Target, an RNA-binding S4 domain-containing protein from Acetobacteraceae: MSDYQRLDQWLYYARVAKTRSLCAAIVSKGRIRINRQVTDKPHAKLRVGDVLTLPLRPQEPIRVWRIAELGCRRGPAAEASQLYEIIQEE

Starting antibody Fv: VH: EVQLVQSGAEVKKPGESLKISCKGSGYTFTSYDIGWVRQMPGKGLEWMGLINPDFSIMRYSPSFQGQVTISADKSITTAYLQWSSLKASDTAMYYCARVPIGDGSVIYDLWGQGTLVTVSS VL: DIVMTQTPLSSPVTLGQPASISCRSSQSVLSSDGKNYLSWLQQRPGQPPRLLIYEASNRASGVPDRFSGSGAGTDFTLKISRVEAEDVGVYYCMQSLYRPETFGGGTKVEIK

Folding the sequences together gives this model.
């Protein structure tokens, strides 16, 4: 049983972008933080309880998510939304 | 050629353990989740849960959480359903079925032949 | 949990005549992606379930065109245009939008 998942894979299952390649590109641009630390590694390890900070662009509202589950597949949007909890603290 | 082949029928007593298997062949095993479905005698279908075999990430129906263990060994393209202590109420047909990981459609496109489990005193 | 209600419970039909099976979900199974996460399965006597229809209206590979699915949201229909002897069995609808995935109670199609 794995206790982590690749960041780009998790983003894909969470439907952050339409393809895994696009998810990896978002990470590579350095716009994502895991537990307040910027990462540019698509293979970065993500675990339940980690806090993800993402705006994809500087003009967009900052989204802060806590990882609730690791993904098993790219399912429908309702399934994807169960992978994280939205943190309303900004 | 593309198939899911399940282990044979089991006759057990209450309190015994059991592990049944579902072997996939003819396709890339780690491109699909494996789900498990129960059919009690004369009854309909019940979704028990599923596993992503590449990462061993499981999801259970609340009705089955803590009642069974779903697992997989991707090196032999096999998924398992396991009880630590069987009850007479576990008497049923158990099916495995696969679901593509990456298309978002959630389609159970291939089913195993079923494993009949009989638990009686 | 999403409740899936099928009607009728039993559908005795004359060979060559149509059959129609209804499935209603307690909540919409239409996702924001425009797809209805609704499948139809066939279980012939003594056999495992077989996928017939996915996304409400798409026939699975190898399924004869006498089977058709329609509907959206909460109300869905499976039709068999001309029932053949091999169509005897139990038909289930299944939603896969919300966890846990749930099935209808089944509709038995039989020849009278």
């Amino acid at each position: 049983m794995s206790d982590y998942q690749r960041l780009d894979q998790w983003l894909y299952y969470a439907r952050v972008a339409k393809t895994r390649s696009l998810c990896a590109a978002i990470v590579s641009k350095g716009r994502i933080r895991i537990n307040r630390q910027v990462t540019d590694k698509p293979h970065a390890k993500l675990r339940v309880g980690d806090v993800l900070t993402l705006p994809l662009r500087p003009q967009e509202p900052i989204r802060v998510w806590r990882i609730a589950e690791l993904g098993c597949r790219r399912g429908p949007a309702a399934e994807a939304s169960q992978l994280y909890e939205i943190i309303q603290e900004e | 050629e593309v198939q899911l082949v399940q282990s044979g029928a089991e006759v057990k007593k209450p309190g015994e353990s059991l592990k049944i298997s579902c072997k996939g062949s003819g396709y890339t095993f780690t491109s699909y989740d494996i789900g498990w479905v129960r059919q009690m005698p004369g009854k309909g279908l019940e979704w028990m849960g599923l596993i992503n075999p590449d990462f061993s990430i499981m999801r259970y129906s609340p009705s089955f959480q803590g009642q069974v263990t779903i697992s997989a060994d991707k090196s032999i393209t096999t998924a398992y359903l396991q009880w630590s202590s069987l009850k007479a109420s576990d008497t049923a047909m158990y099916y495995c079925a696969r679901v593509p990981i990456g298309d978002g459609s959630v389609i159970y496109d291939l089913w195993g032949q079923g494993t009949l489990v009989t638990v009686s005193s | 949990d999403i409740v899936m209600t099928q009607t009728p419970l039993s559908s005795p039909v004359t060979l060559g005549q149509p059959a129609s099976i209804s499935c209603r979900s307690s909540q919409s199974v239409l996702s924001s992606d425009g797809k209805n996460y609704l499948s139809w399965l066939q279980q012939r006597p003594g056999q495992p379930p077989r996928l017939l229809i996915y996304e409400a209206s798409n026939r699975a590979s190898g399924v004869p065109d006498r089977f058709s699915g329609s509907g959206a949201g909460t109300d869905f229909t499976l039709k068999i245009s001309r029932v053949e002897a091999e169509d005897v069995g139990v038909y289930y609808c299944m939603q896969s939008l919300y966890r846990p995935e749930t099935f209808g109670g089944g509709t038995k199609v039989e020849i009278k």

The site centres on the target loop from Glu69 to Pro76, with the helix that follows and N-terminal residues between Met1 and Arg15. Numbering is sequential along each chain. Antibody residues are marked heavy-chain or light-chain, and all others are the target's.

Every structure and binding outcome here is a computed prediction, not a measurement. Each mutant is compared with its parent, the best design up to that point.

## Mutant 1

Heavy-chain Asp33 and light-chain Glu101 form salt bridges with Arg73, and light-chain Arg99 forms one with Glu69. What follows from heavy-chain Asp33 to Lys, light-chain Arg99 to Lys and light-chain Glu101 to Leu?

Prediction: The modelled interface deteriorates, and no reliable pose emerges. Removing both acidic partners of Arg73 is a plausible cause, though the replacements cannot be separated.

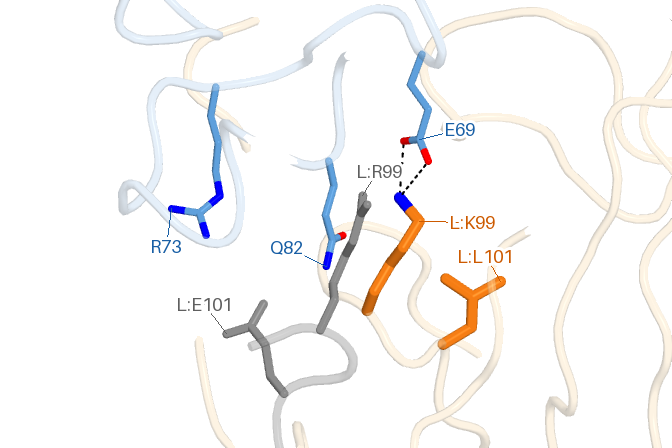
Light-chain Arg99 to Lys and light-chain Glu101 to Leu, old side chains gray and new orange, with target Glu69, Arg73 and Gln82 in blue. Each close-up shows one of several predicted models, with close polar atoms joined by dashes; the discussion ignores those that don't recur across predictions.

## Mutant 2

Heavy-chain Tyr108 only grazes Arg73. Does changing it to His matter?

Prediction: The modelled interface deteriorates, leaving the pose uncertain. So faint a contact does not explain the loss.

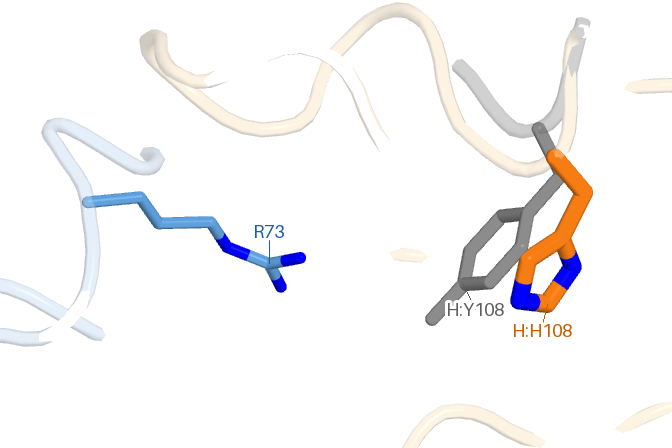
Heavy-chain Tyr108 to His near Arg73, overlaid on the parent's pose.

## Mutant 3

Heavy-chain Phe55 shares a backbone hydrogen bond with Ser2. What does replacing it with Glu do?

Prediction: The modelled interface improves, and this mutant becomes the parent. The Glu hydrogen-bonds to Gln5, heavy-chain Asn52 gains a hydrogen bond to Tyr13, and heavy-chain Asp103 gains a salt bridge to Arg15. Heavy-chain Asp33 stops packing against Arg73, and heavy-chain Gly104 loses its backbone bond to Arg74. A polar side chain probably suits these polar surroundings better.

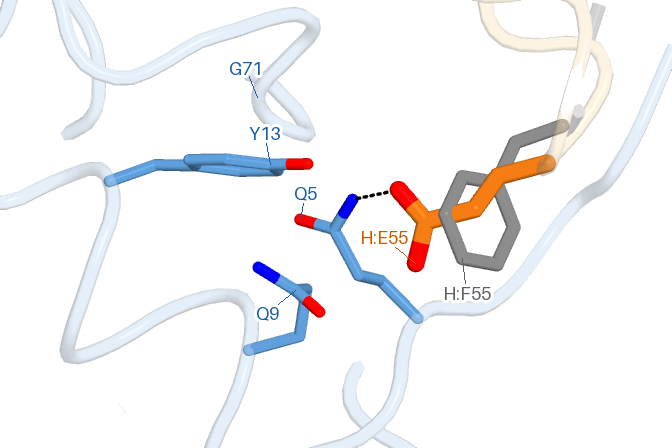
Heavy-chain Phe55 to Glu, with Gln5, Gln9 and Tyr13.

## Mutant 4

Heavy-chain Ile57 rests against Leu70 and Cys72, heavy-chain Gly102 brushes Tyr12 and Arg74, and light-chain Tyr98 lies on Ala78. What if they become Val, Lys and Pro, respectively?

Prediction: The modelled interface deteriorates sharply, with no dependable pose. Reduced packing, crowding or an altered loop shape could each contribute.

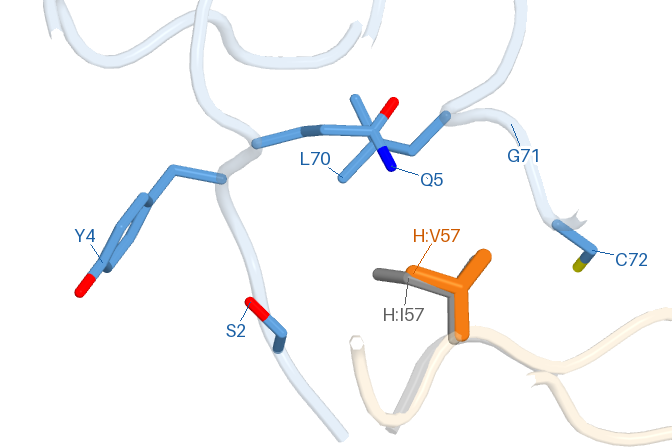
Heavy-chain Ile57 to Val near Leu70 and Cys72, overlaid on the parent's pose.

## Mutant 5

Heavy-chain Glu55 bonds to Gln5, heavy-chain Ile57 meets Leu70 and Cys72, and heavy-chain Ile101 contacts Tyr13, Arg73 and Arg74. How do Arg, Leu and Leu fare in their respective places?

Prediction: A large deterioration follows, and the modelled pose is unreliable. Reversing the charge beside Gln5 may be responsible, but it is not tested alone.

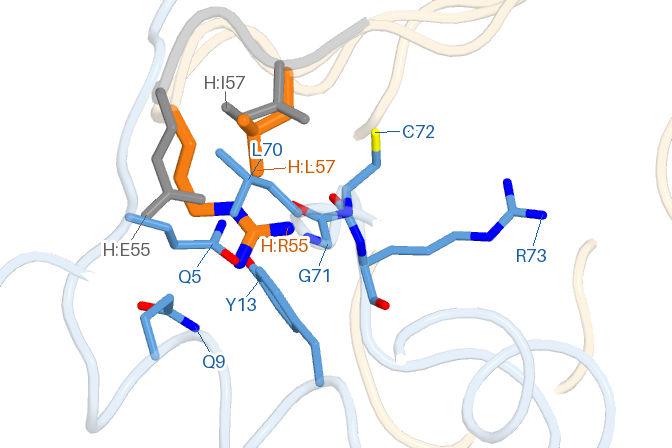
Heavy-chain Glu55 to Arg and heavy-chain Ile57 to Leu near Gln5, Leu70 and Cys72, overlaid on the parent's pose.

## Mutant 6

Heavy-chain Leu50 sits against Cys72. Can its isomer Ile take over?

Prediction: The modelled interface deteriorates greatly, and the antibody's placement becomes uncertain. Both residues are hydrophobic, so the likely problem is shape: Ile branches closer to the backbone.

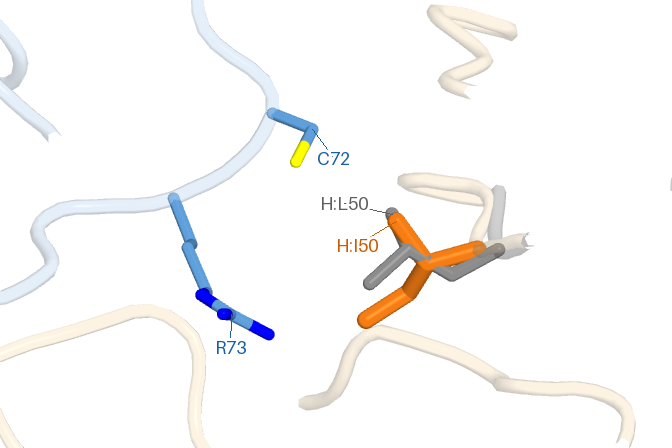
Heavy-chain Leu50 to Ile, with Cys72 and Arg73.

## Mutant 7

Heavy-chain Asn52 hydrogen-bonds to Tyr13 and the backbone of Cys72. What happens with Phe there?

Prediction: The modelled interface deteriorates severely, without a credible pose. The ring cannot make those bonds and is probably too large for the space.

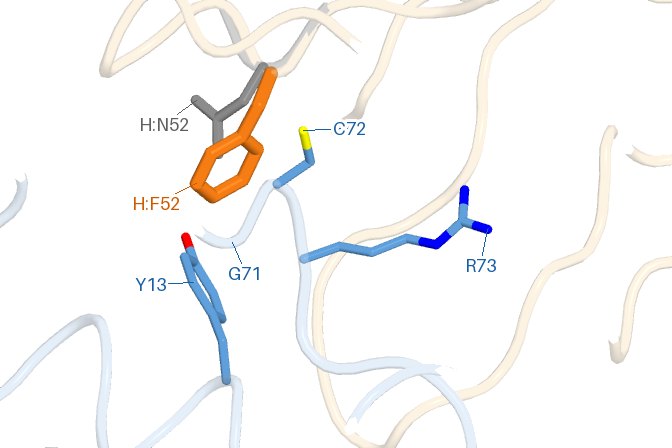
Heavy-chain Asn52 to Phe near Tyr13 and Cys72, overlaid on the parent's pose.

## Mutant 8

Heavy-chain Val99 skims Arg73, light-chain Tyr37 lies against Pro76, and light-chain Tyr98 covers Ala78. What if they become Ile, Arg and Glu, respectively?

Prediction: The modelled interface deteriorates markedly, and its contacts cannot be assigned. Putting charges against nonpolar Pro76 and Ala78 may be costly, though no single replacement can be blamed.

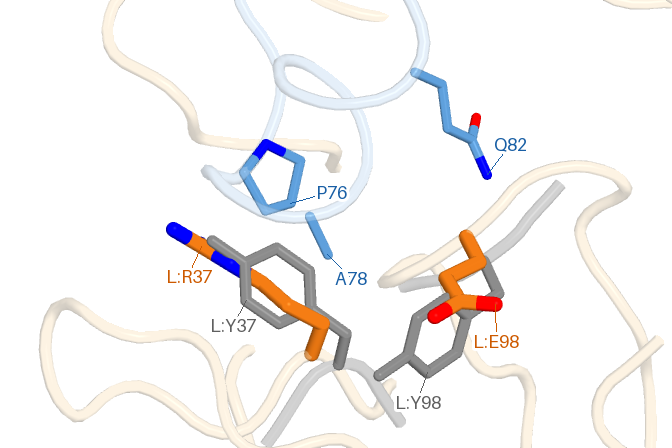
Light-chain Tyr37 to Arg and light-chain Tyr98 to Glu, with Pro76, Ala78 and Gln82.

## Mutant 9

In the parent, heavy-chain Asp33 touches Cys72. How does a replacement with Phe fare?

Prediction: Deterioration is steep, and no trustworthy pose is modelled. The ring may crowd the target loop, and it also removes a negative charge near Arg73.

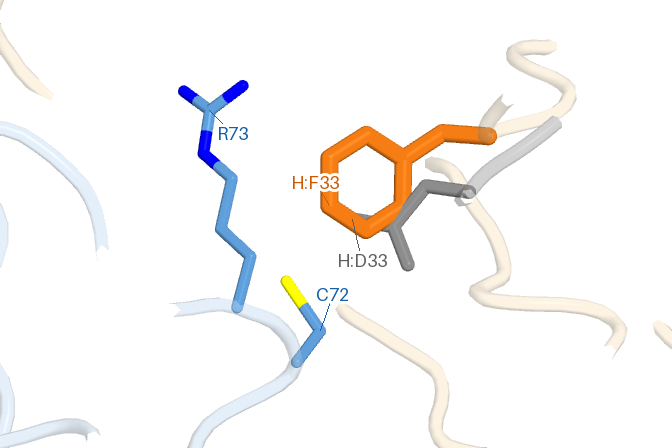
Heavy-chain Asp33 to Phe, with Cys72 and Arg73.

## Mutant 10

Heavy-chain Arg59 forms a salt bridge with Glu69, touches Cys72 and bonds to the Leu70 backbone. What does changing it to Asn do?

Prediction: The modelled interface holds about level, and the parent stays. Asn scarcely reaches Glu69 and Cys72, suggesting that the Arg contacts bring little net benefit.

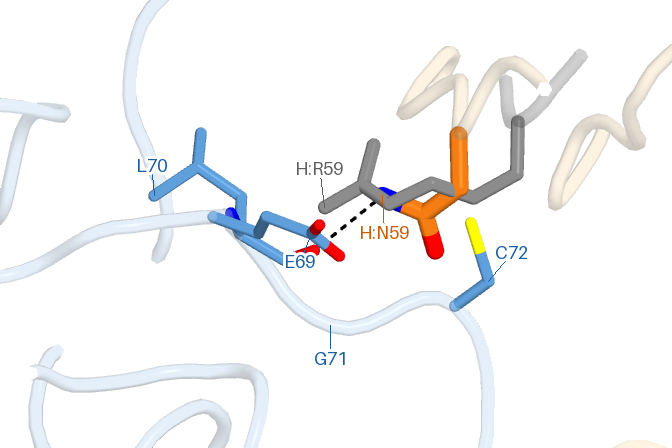
Heavy-chain Arg59 to Asn, with Glu69, Leu70 and Cys72.

## Mutant 11

Heavy-chain Asp103 makes salt bridges with Arg15 and Arg74. What is the effect of Tyr here?

Prediction: The modelled interface deteriorates badly, with the pose left in doubt. Neutral, bulky Tyr presumably cannot stand in for a carboxylate between arginines.

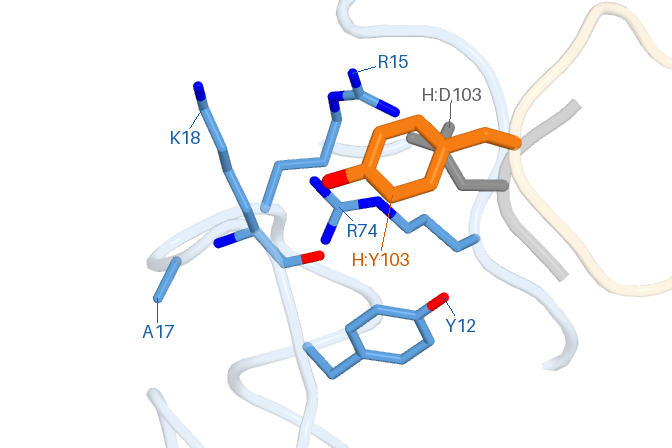
Heavy-chain Asp103 to Tyr near Arg15 and Arg74, overlaid on the parent's pose.

## Mutant 12

Heavy-chain Val106 leans on Arg73. How does Glu do in its place?

Prediction: The modelled interface deteriorates strongly, yielding no reliable pose. Despite the positive charge nearby, this position seems to need nonpolar packing, and burying a carboxylate is costly.

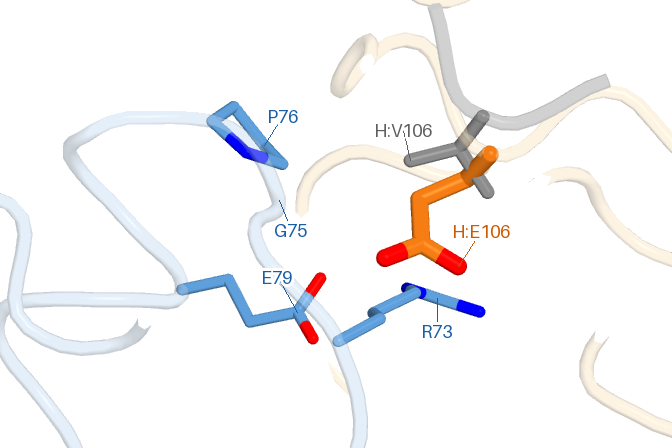
Heavy-chain Val106 to Glu near Arg73, Pro76 and Glu79, overlaid on the parent's pose.

## Mutant 13

What if heavy-chain Asp103, the partner of Arg15 and Arg74, becomes Arg?

Prediction: The modelled interface deteriorates drastically, and the pose is unresolved. Charge repulsion is likely. Together with the Tyr result, this points to a need for a small acidic residue.

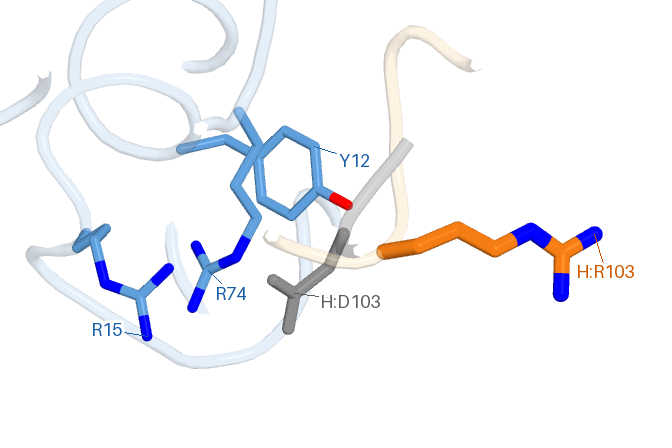
Heavy-chain Asp103 to Arg, with Tyr12, Arg15 and Arg74.

## Mutant 14

Light-chain Arg99 forms a salt bridge with Glu69 and a hydrogen bond with Gln82. What follows from replacing it with Leu?

Prediction: The modelled interface improves greatly, making this the parent. Leu packs against Glu79, and a backbone hydrogen bond links it to Gln82. Light-chain Tyr98 gains contact with Glu79 and Gln82, and heavy-chain Val106 with Pro76. Light-chain Leu97 leaves Pro76, and heavy-chain Arg59 loses its Leu70 bond. A closer fit against the helix apparently outweighs the salt bridge.

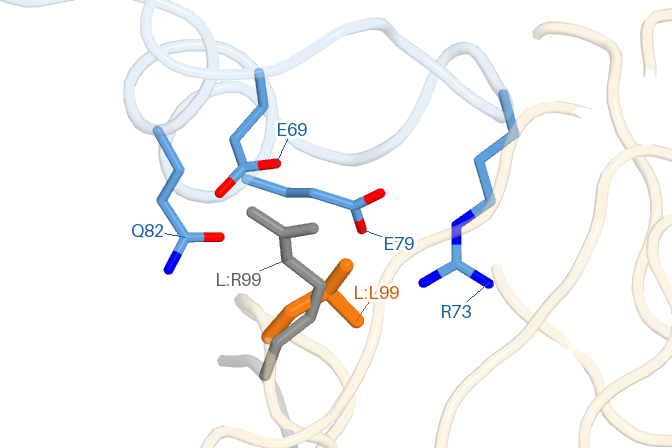
Light-chain Arg99 to Leu, with Glu69, Glu79 and Gln82.

## Mutant 15

Light-chain Leu97 touches Ala78 and shares a backbone hydrogen bond with Glu79. What does Asp do here?

Prediction: The modelled interface is about as good, so the parent is retained. The backbone bond survives, while the Ala78 contact goes and light-chain Tyr98 leaves Glu79. This side chain appears to matter little.

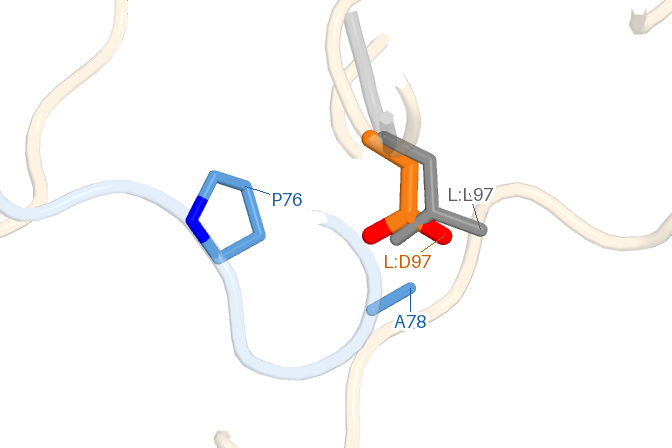
Light-chain Leu97 to Asp, with Pro76 and Ala78.

## Mutant 16

Heavy-chain Met58 touches Met1, heavy-chain Ile101 contacts Tyr13, Arg73 and the Arg74 backbone, and light-chain Tyr98 covers Ala78, Glu79 and Gln82. What if they become Ala, Arg and Leu, respectively?

Prediction: The modelled interface improves, and all three replacements pass into the parent. The new residues keep only the contacts with Met1, Arg73 and Ala78, respectively. Heavy-chain Leu50 now meets Arg73 and heavy-chain Gly104 regains its backbone bond to Arg74, while heavy-chain Asp33 and heavy-chain Ile57 leave Cys72. The target loop may sit more favorably, but no one replacement can take the credit.

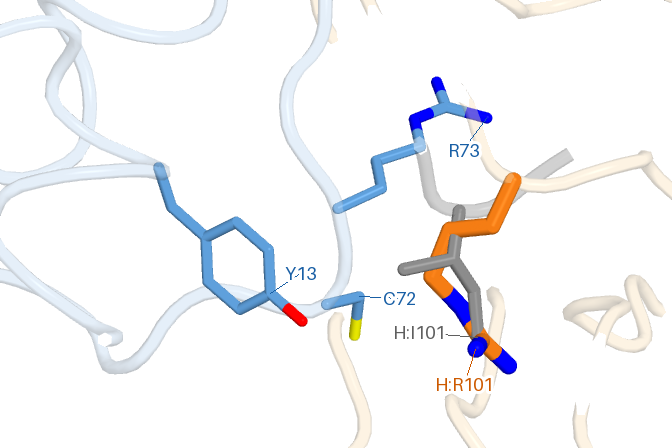
Heavy-chain Ile101 to Arg, with Tyr13, Cys72 and Arg73.

## Mutant 17

Light-chain Tyr37 lies against Pro76. How does His compare?

Prediction: The modelled interface is essentially steady, and the parent stands. His still meets Pro76, so a smaller ring seems sufficient. Heavy-chain Arg101 gains a bond to the Cys72 backbone, while heavy-chain Leu50 loses contact with Arg73.

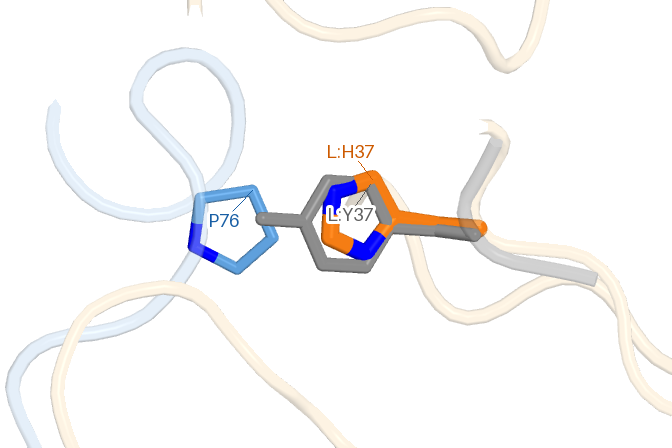
Light-chain Tyr37 to His, with Pro76.

## Mutant 18

Heavy-chain Arg59 pairs with Glu69 and touches Cys72. What happens when it becomes Tyr?

Prediction: The modelled interface deteriorates sharply, with no convincing pose. Since Asn is tolerated in an earlier parent, the bulky, rigid ring is a likelier cause than the missing salt bridge.

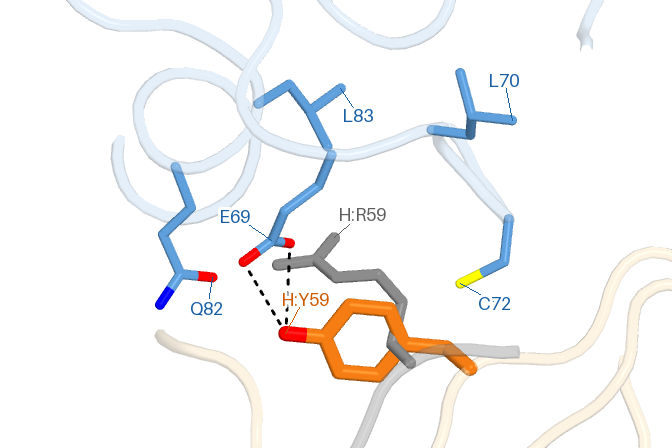
Heavy-chain Arg59 to Tyr, with Glu69, Leu70 and Cys72.

## What the predictions favor

The best design is Mutant 16, whose modelled interface is far better than that of the start. It carries heavy-chain Phe55 to Glu, Met58 to Ala and Ile101 to Arg, with light-chain Tyr98 to Leu and Arg99 to Leu.

Its sequence: VH: EVQLVQSGAEVKKPGESLKISCKGSGYTFTSYDIGWVRQMPGKGLEWMGLINPDESIARYSPSFQGQVTISADKSITTAYLQWSSLKASDTAMYYCARVPRGDGSVIYDLWGQGTLVTVSS VL: DIVMTQTPLSSPVTLGQPASISCRSSQSVLSSDGKNYLSWLQQRPGQPPRLLIYEASNRASGVPDRFSGSGAGTDFTLKISRVEAEDVGVYYCMQSLLLPETFGGGTKVEIK

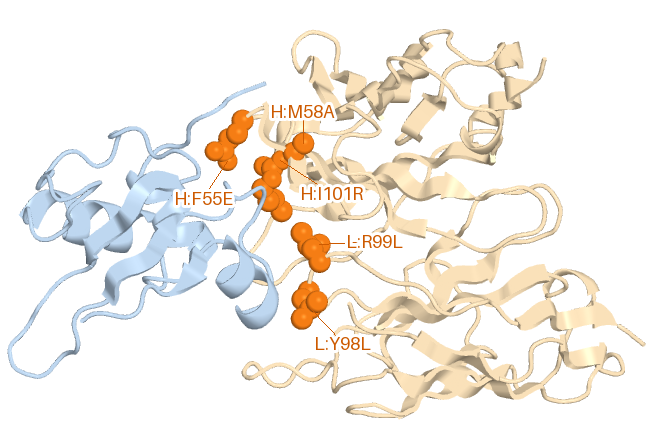
The whole final complex, target pale blue and antibody pale orange, with side chains that differ from the start as orange spheres.

The predictions favor acidic partners for the target's arginines: heavy-chain Asp103 for Arg15 and Arg74, and probably light-chain Glu101 for Arg73, though that residue is never varied alone. They also favor hydrogen-bonding side chains at heavy-chain Asn52 and heavy-chain Glu55, facing Gln5, Tyr13 and the Cys72 backbone.

Nonpolar packing completes the modelled interface, with heavy-chain Leu50 and heavy-chain Val106 against Arg73, a ring at light-chain position 37 against Pro76, and light-chain Leu99 against the helix. Salt bridges to Glu69 appear dispensable, and light-chain position 97 tolerates Asp.

In the heavy chain, the predictions argue against large aromatics at positions 33, 52, 59 and 103, Arg at 103, Glu at 106, and even the modest-looking Leu50 to Ile and Tyr108 to His.